# Mutating a nanobody against a DUF1795 protein

The target is a DUF1795 domain-containing protein from unclassified Leptolyngbyaceae, possibly a single domain.

Target sequence: MAATSRVPLLTLEDLPPGFIRNSDETMQSSSSGAIANCEAARAQGYAFVLQHDGDAIEQVCVTSSPLSSIFGENETTSPVGEAFLDAMLSSPDALSQLLGQEKPADLEFLELTDIGDSAVGFRGTVEAIGKADIALFREGATLNTIFIIHPNRPVPLTSLQEVASQLSERL

Starting nanobody, numbered sequentially like the target: QVQLQESGGGLVQPGGSLRLSCAASGFTYSVLIMRWYRQAPGEEREFVAFIVWNQPTENYADSVKGRFTISRDNGKNTLYLQMNSLKPEDTAVYFCVALDLGLSQSWGQGTQVTVSS

In silico complex, binder last:
């Protein structure tokens, strides 16, 4: 009941002009590997793409998951999960450990202001999707991610801080 | 394409032990957390244990605490579940489940564990 009454976390009005919802299999076939899978975000209805002449210029993929679905469904598991997340999202060093061997060589820490209970942002080239701005943050009993994929631009058109702020207000 | 393959299930008597393995490959994003879930016939999937992939942090459902141990092999991207002191209520299909940086959850095919006297 309560879960079905929630305001959408992100809509097209929250993004720069020209984005459309990425729910069409046709969009994936028009990409020579530039469009991220974003399967979880697509399933939740929060995958968006900006296209020009059939090429994806920028993608935004947002996924929100309850901690109970990640760490188990009881009270004794949730505090361990929250403590872990808060520690891992606390600094660039913690982020590097979390990413492990998959850490982008061009990793840049991005500051996020007033986002959730704990948050980390970064920019880097992720294998298979290209250059991206990424946020990972805990808001109450949810873990949330934002991917802004901008393979041909050093800085995205979409603001990571602004998207994160919208999510944080609506979670 | 992410692939998770469980093995090590089987038939065991109460009080016995089994070690499940889950070989993981094909991830696009960093794996954050690996889990074991189980499902008995006619029941919903039940959380068993989690481990943070790149940190020594794990926890367990109350029903398995002290009997089961989740672990990993860094060199082989393999997840394990050591199950000791098995009981008939542990009978289920056991799934390994990965959560990656994009919060996609990937499920293995499952391995049957049967504890029967």
């Amino acid at each position: 009941m309560a879960a079905t009454s929630r305001v959408p976390l992100l809509t097209l009005e929250d993004l720069p002009p020209g984005f459309i919802r990425n729910s069409d299999e046709t969009m994936q076939s028009s990409s020579s590997g530039a469009i991220a899978n974003c399967e979880a975000a697509r399933a939740q209805g929060y995958a968006f793409v900006l296209q020009h002449d059939g090429d994806a210029i920028e993608q935004v993929c947002v996924t929100s998951s309850p901690l109970s679905s990640i760490f188990g469904e009881n009270e004794t598991t949730s505090p361990v999960g929250e403590a872990f997340l808060d520690a891992m999202l606390s600094s660039p060093d913690a982020l590097s450990q979390l990413l492990g061997q998959e850490k982008p060589a061009d990793l840049e820490f991005l500051e996020l202001t007033d986002i959730g209970d704990s948050a980390v942002g970064f920019r880097g080239t992720v294998e298979a999707i290209g250059k991206a701005d990424i946020a990972l943050f805990r808001e109450g009993a949810t873990l949330n991610t934002i991917f802004i994929i901008h393979p041909n631009r050093p800085v995205p058109l979409t603001s990571l801080q602004e998207v994160a702020s919208q999510l944080s207000e609506r979670l | 394409q992410v692939q998770l393959q469980e093995s090590g299930g089987g038939l065991v008597q109460p009080g016995g032990s089994l070690r499940l393995s889950c070989a993981a490959s094909g991830f696009t994003y960093s794996v954050l957390i690996m889990r074991w879930y189980r499902q008995a016939p006619g029941e919903e999937r039940e959380f068993v244990a989690f481990i943070v992939w790149n940190q020594p942090t794990e926890n367990y459902a109350d029903s398995v605490k002290g009997r089961f141990t989740i672990s990993r092999d860094n060199g082989k991207n393999t997840l394990y579940l050591q199950m000791n002191s098995l009981k008939p209520e542990d009978t289920a299909v056991y799934f390994c489940v990965a959560l990656d940086l994009g919060l996609s959850q990937s499920w293995g095919q499952g391995t049957q564990v049967t504890v029967s006297s």

Every structure and change in binding here is computed, not measured.

## The binder's three loops

Q: I'm curious: does Ser30Lys/Ile33Trp/Phe50Leu leave the target bound more firmly than the starting nanobody does?

A: No, less firmly, by prediction. In CDR1, Lys30 gains a salt bridge to target Glu102, and Trp33 reaches beyond target Phe71 to neighboring hydrophobic residues. Leu50 in CDR2 still meets Phe71, but binder Phe47 loses it, perhaps through crowding. The parent sequence, meaning the best so far, changes only when a step improves on it.

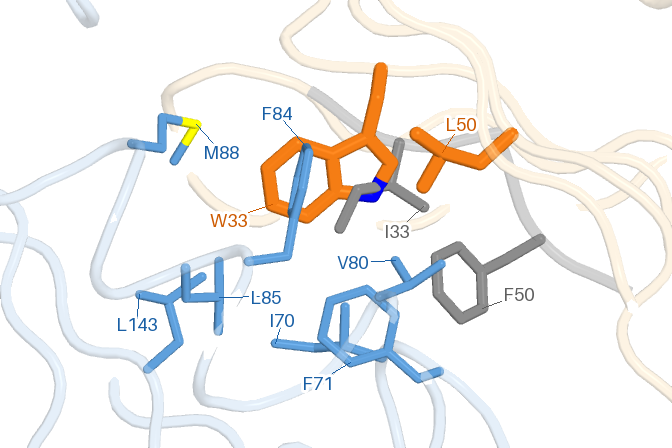
Ile33Trp/Phe50Leu near target Ile70, Phe71 and Met88, with old side chains gray, new ones orange and target residues blue. Throughout, dashed lines are the polar contacts of just the one model drawn; the text follows the consensus of the predictions, so the two can differ.

Q: Which label fits Tyr29Asp/Asn54Glu/Leu103His: beneficial, detrimental or neutral?

A: Strongly detrimental in the prediction, with no reliable pose. Tyr29 lay against target Val126, Ile129 and Phe147, Asn54 hydrogen-bonded to target Leu98's backbone, and CDR3's Leu103 rested on target Thr63 and residues 143–145. Charged or polar replacements probably suit these largely nonpolar surroundings poorly.

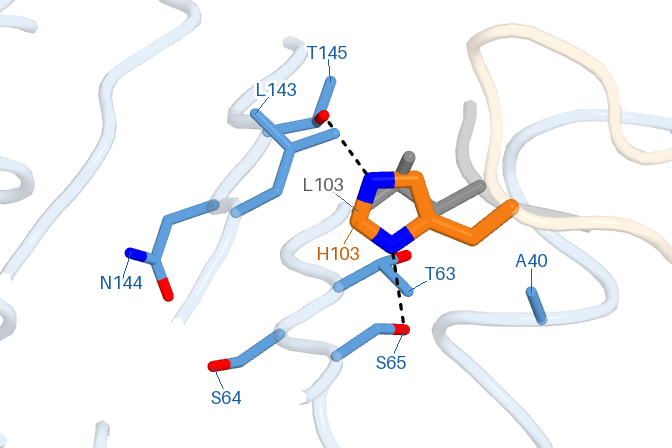
Leu103His near target Thr63, Leu143 and Thr145.

Q: Could you say whether the binder attaches better after Leu32Asp/Asn59Ser/Gly102Ser?

A: No, it is predicted to attach far less well, and its placement is uncertain. In the parent, Leu32 touches target Leu98, Asn59 touches target Val80, and Gly102's backbone bonds to target Thr63. Burying aspartate against leucine is one plausible cost.

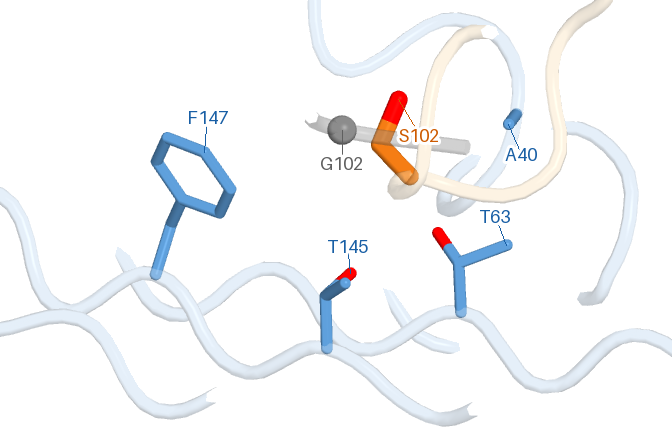
Gly102Ser, laid onto the parent's pose, near target Thr63 and Phe147.

Q: Does Phe50Thr/Leu99Arg/Gly102Tyr make this binder stickier?

A: No, far less sticky in the model, with no trustworthy pose. The step removes Phe50's ring from target Phe71, puts a charge where binder Leu99 met target Ile70, and adds bulk at 102. Any of these could be responsible.

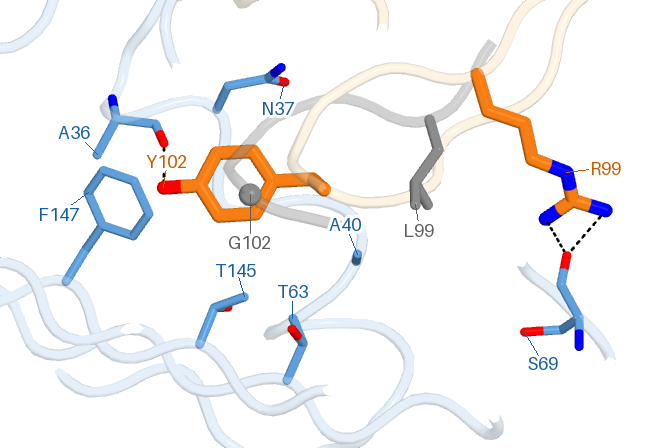
Gly102Tyr/Leu99Arg near target Thr63, Ser69 and Phe147.

## CDR1 and CDR3 around target Phe147

Q: Is the target held more firmly with Tyr29Asp/Leu101Gln/Leu103Ile?

A: No, much less firmly, the model suggests, and no dependable pose emerges. Binder Tyr29 and Leu101 both covered target Phe147, so polar replacements may leave that ring poorly buried. Ile103 also changes the shape facing the target's strands.

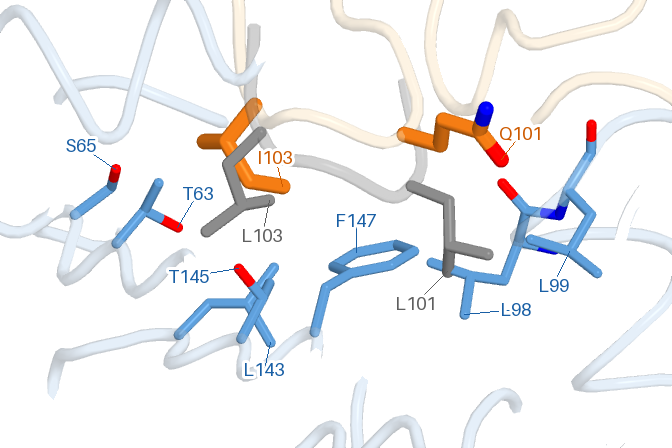
Leu103Ile/Leu101Gln near target Thr63, Leu143 and Phe147.

Q: Is Thr28Tyr/Gly102Met beneficial, detrimental or neutral?

A: Beneficial, by prediction, and it becomes the parent sequence. Thr28 only grazed the target, whereas Tyr28 rests on target Ala128. Met102 keeps the backbone bond to target Thr63 and adds contact with Cys38 and Phe147. Both plausibly fill unused space, though their shares cannot be separated.

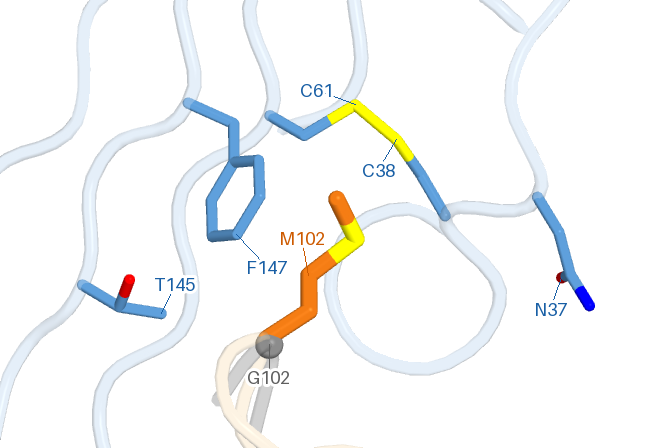
Gly102Met near target Cys38 and Phe147.

## CDR2 and the neighboring loops

Q: Does the binder attach better after Phe50Ile/Val52Pro/Asn54Asp?

A: No, less well in the prediction. The pose moves, with Ile50 still on target Phe71 and Pro52 still on Phe84. Asp54 loses the bond to target Leu98, perhaps because aspartate lacks asparagine's hydrogen-bond donor.

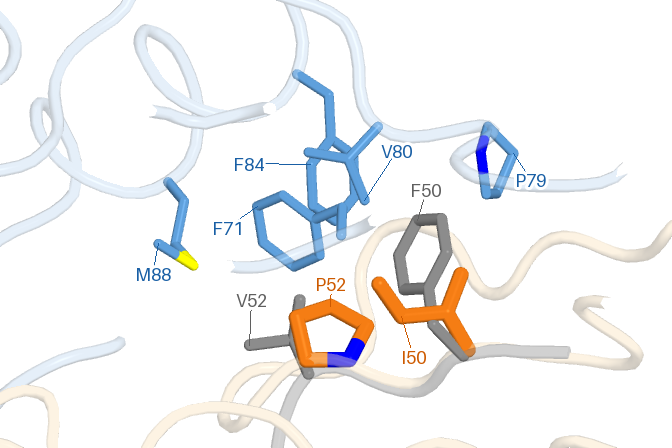
Phe50Ile/Val52Pro near target Phe71 and Phe84, with the old binder laid onto the new pose.

Q: Does Tyr29Trp/Val52Asn make it stickier?

A: No, it is modelled as less sticky. Trp29 keeps tyrosine's hydrophobic partners but not its bond to target Asn37's backbone. Asn52 sets a polar amide against target Phe84, probably a poor match, and binder Arg35 loses its bond to target Ser69.

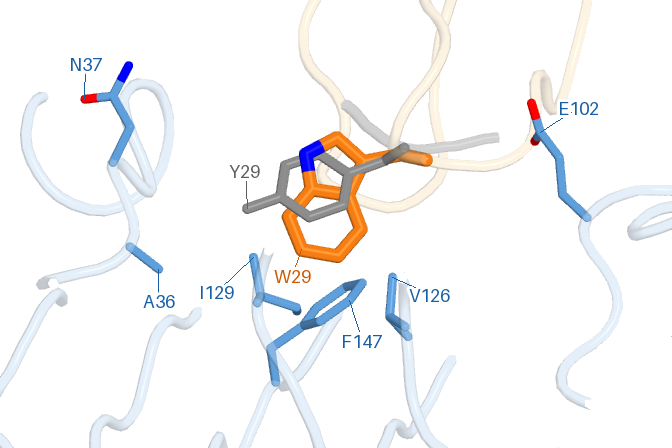
Tyr29Trp near target Asn37, Ile129 and Phe147.

Q: I wonder, does Val52Leu/Thr57Met/Leu103Tyr give a firmer hold than the parent sequence?

A: No, a far weaker predicted hold, without a credible pose. Val52 touched target Phe84, and Thr57 merely brushed it. Tyrosine may be too large for Leu103's place on the strands, but the cause is unresolved.

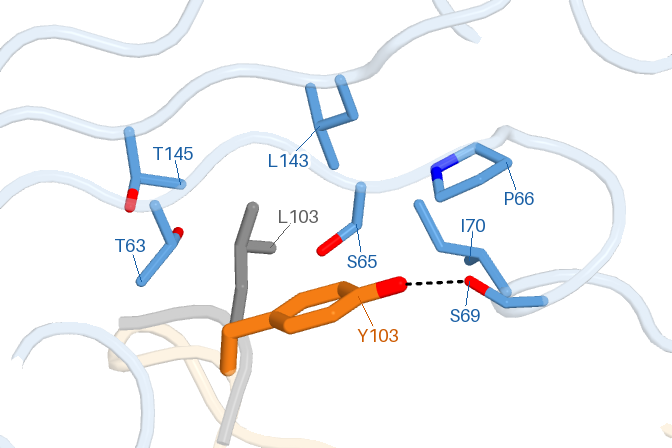
Leu103Tyr near target Thr63, Ile70 and Leu143.

Q: How would you label Phe50Trp/Leu103Phe/Ser104Leu: beneficial, detrimental or neutral?

A: Detrimental, as computed. Trp50 gains a hydrogen bond to target Glu73, and Leu104 reaches target Glu39. However, the binder shifts: Phe103 lacks leucine's contacts with target Thr63 and Asn144, and binder Leu101 leaves target Phe147. Larger side chains may displace existing packing.

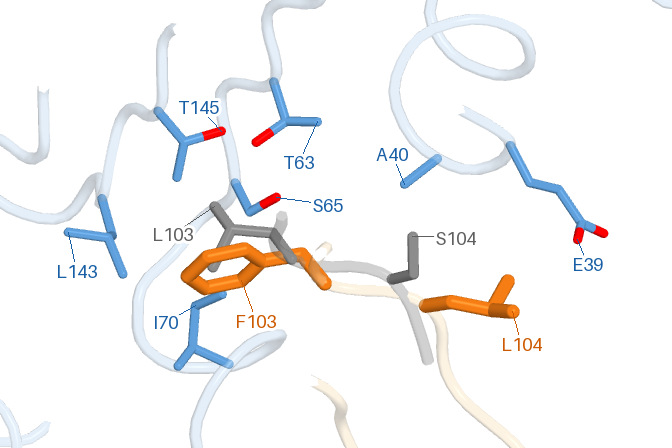
Leu103Phe/Ser104Leu near target Glu39, Ile70 and Leu143.

## Target Ile70 and the strands

Q: Would you say the binder attaches better after Arg35Lys/Gln55Met/Ser104Thr?

A: Yes, it is predicted to attach better, and all three mutations carry forward. In the parent, Arg35 bonds to target Ser69's backbone. Lys35 bonds to both Ser69 and Ile70 and lies against Ile70, which may explain the gain. Met55 and Thr104, like their predecessors, only skim the target.

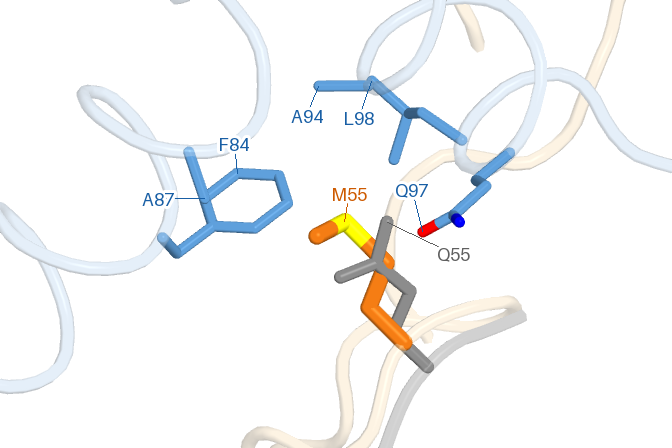
Gln55Met near target Phe84, Gln97 and Leu98.

Q: Is the binder stickier with Lys35Pro/Met102Ile/Leu103Ile?

A: No, much less sticky by prediction, with no settled pose. Proline cannot supply lysine's hydrogen bonds. The isoleucines branch close to the backbone and may fit poorly where Met102 and Leu103 met the target's strands.

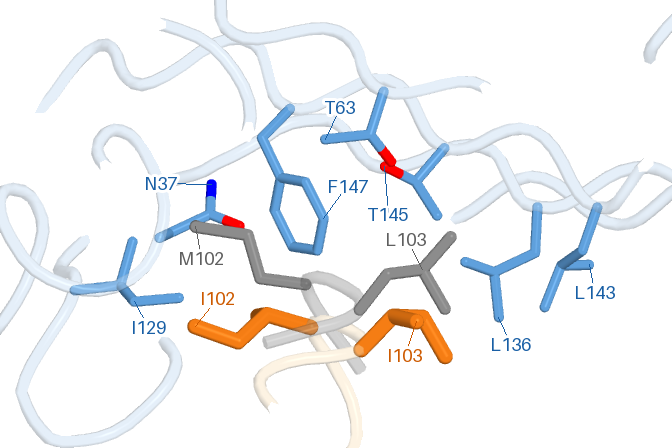
Leu103Ile/Met102Ile near target Thr63, Leu143 and Phe147.

Q: Does Phe50Pro/Met102Glu/Leu103Met bind the target more firmly?

A: No, far less firmly in the model. Glu102 loses target Cys38 and puts a charge against Phe147, which is probably costly. Pro50 keeps target Phe71, and Met103 trades target Asn144 for Ile70, but the pose shifts and binder Asn54 loses its backbone partner.

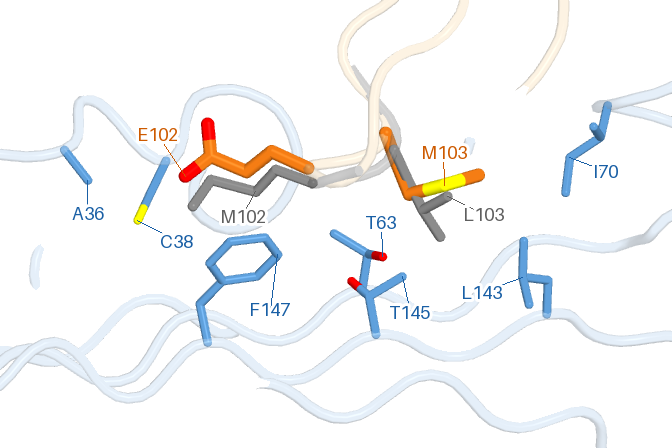
Leu103Met/Met102Glu near target Cys38, Thr63 and Phe147.

## Around target Ile129 and Phe84

Q: Choose one label for Tyr29Leu/Val52Phe/Thr57Val: beneficial, detrimental or neutral?

A: Beneficial in the prediction, giving a new parent sequence. Leu29 gives up target Val126 but keeps Ile129 and Phe147, and binder Tyr28 now meets Ile129 too. Phe52 spans target Phe71 and Phe84, where valine reached only Phe84, and Val57 settles on Phe84. Fuller hydrophobic coverage plausibly helps.

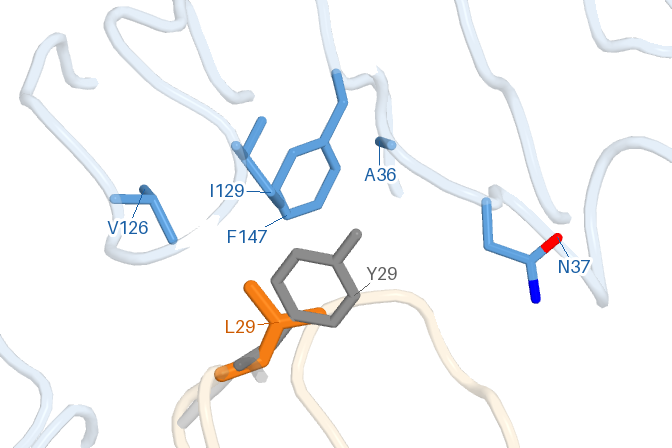
Tyr29Leu near target Val126, Ile129 and Phe147.

Q: Could you tell me whether Tyr28Ile/Lys35Arg improves attachment?

A: No, predicted attachment is poorer. Ile28 keeps target Ile129 but loses Ala128. Arg35 retains both backbone bonds yet no longer rests on target Ile70, and binder Phe47 leaves target Phe71 and Gly72. Lost packing seems the likelier cost.

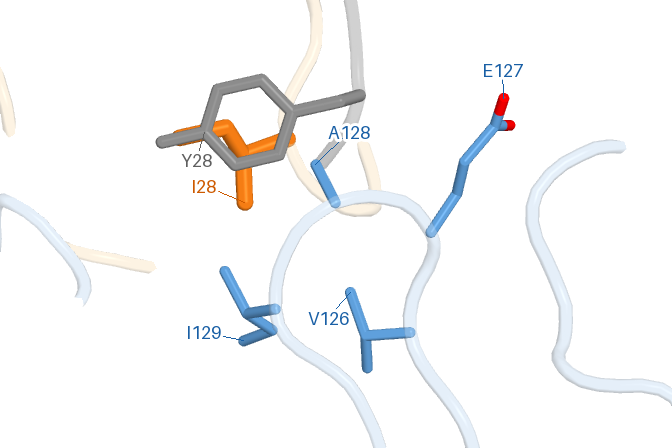
Tyr28Ile near target Ala128 and Ile129.

Q: Does Phe50Tyr/Phe52Leu/Leu99Ala make the binder stickier?

A: No, less sticky, as modelled. Tyr50 adds a hydrogen bond to target Ser78, and Leu52 keeps both target phenylalanines. Ala99, however, seems too short to reach target Ile70 as leucine did, and several CDR1 contacts rearrange.

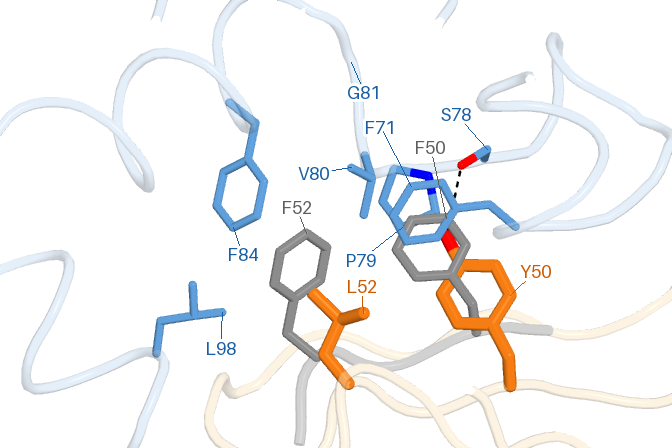
Phe52Leu/Phe50Tyr near target Phe71, Ser78 and Phe84.

Q: I'm curious whether Leu29Ile/Asn54Asp/Leu103Ile grips more firmly than the parent sequence. Does it?

A: No, the predicted grip is far weaker. Ile29 trades target Ile129 for Val126, and Asp54 loses the bond to target Leu98. Ile103 gains target Ile70 but loses Leu143 and Asn144, while binder Met102 loses its backbone bond to Thr63. Even similar side chains may disturb a close fit.

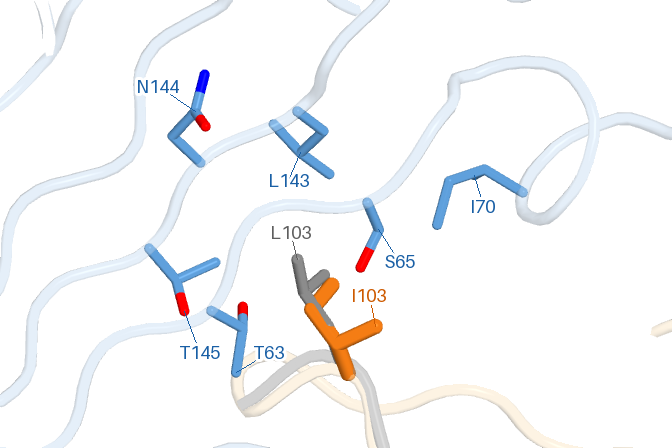
Leu103Ile near target Thr63, Ile70 and Leu143.

## What the target asks of a binder

The best design combines Thr28Tyr/Gly102Met, Arg35Lys/Gln55Met/Ser104Thr and Tyr29Leu/Val52Phe/Thr57Val. It is predicted to bind far better than the start, with a confidently modelled interface.

Final sequence: QVQLQESGGGLVQPGGSLRLSCAASGFYLSVLIMKWYRQAPGEEREFVAFIFWNMPVENYADSVKGRFTISRDNGKNTLYLQMNSLKPEDTAVYFCVALDLMLTQSWGQGTQVTVSS

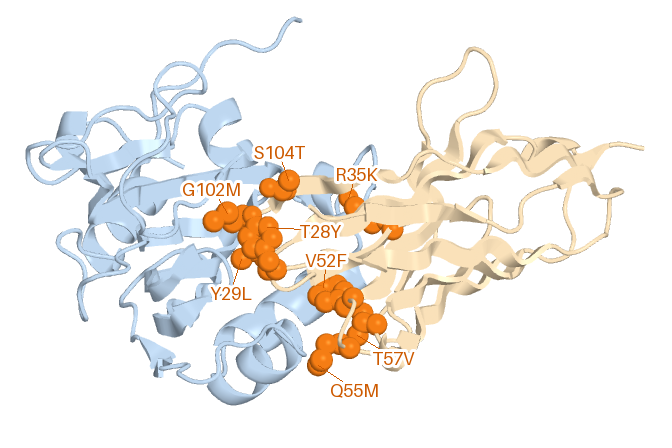
The final complex, target pale blue and binder pale orange, with side chains that differ from the start as orange spheres.

The predictions favor broad hydrophobic coverage, though mutations always came in groups, so individual preferences are inferred. Binder Ile33, Phe47, Phe50 and Phe52 surround target Phe71, while Phe52, Met55 and Val57 cover target Phe84. Binder Leu29, Leu101 and Met102 gather on target Phe147, with Tyr28 beside target Ile129. Binder Leu32 meets target Leu98, binder Leu99 meets target Ile70, and Leu103 fits the strands at target Thr63 and Leu143.

The favored polar contacts mostly involve backbone: binder Lys35 to target Ser69 and Ile70, Asn54 to target Leu98, and Met102's main chain to target Thr63.

The predictions argue against charges at binder positions 29, 32, 99 and 102, and against acids at 54. They also favor keeping Phe50 and Leu103, since every step replacing either fared worse, even when it added a salt bridge or hydrogen bond.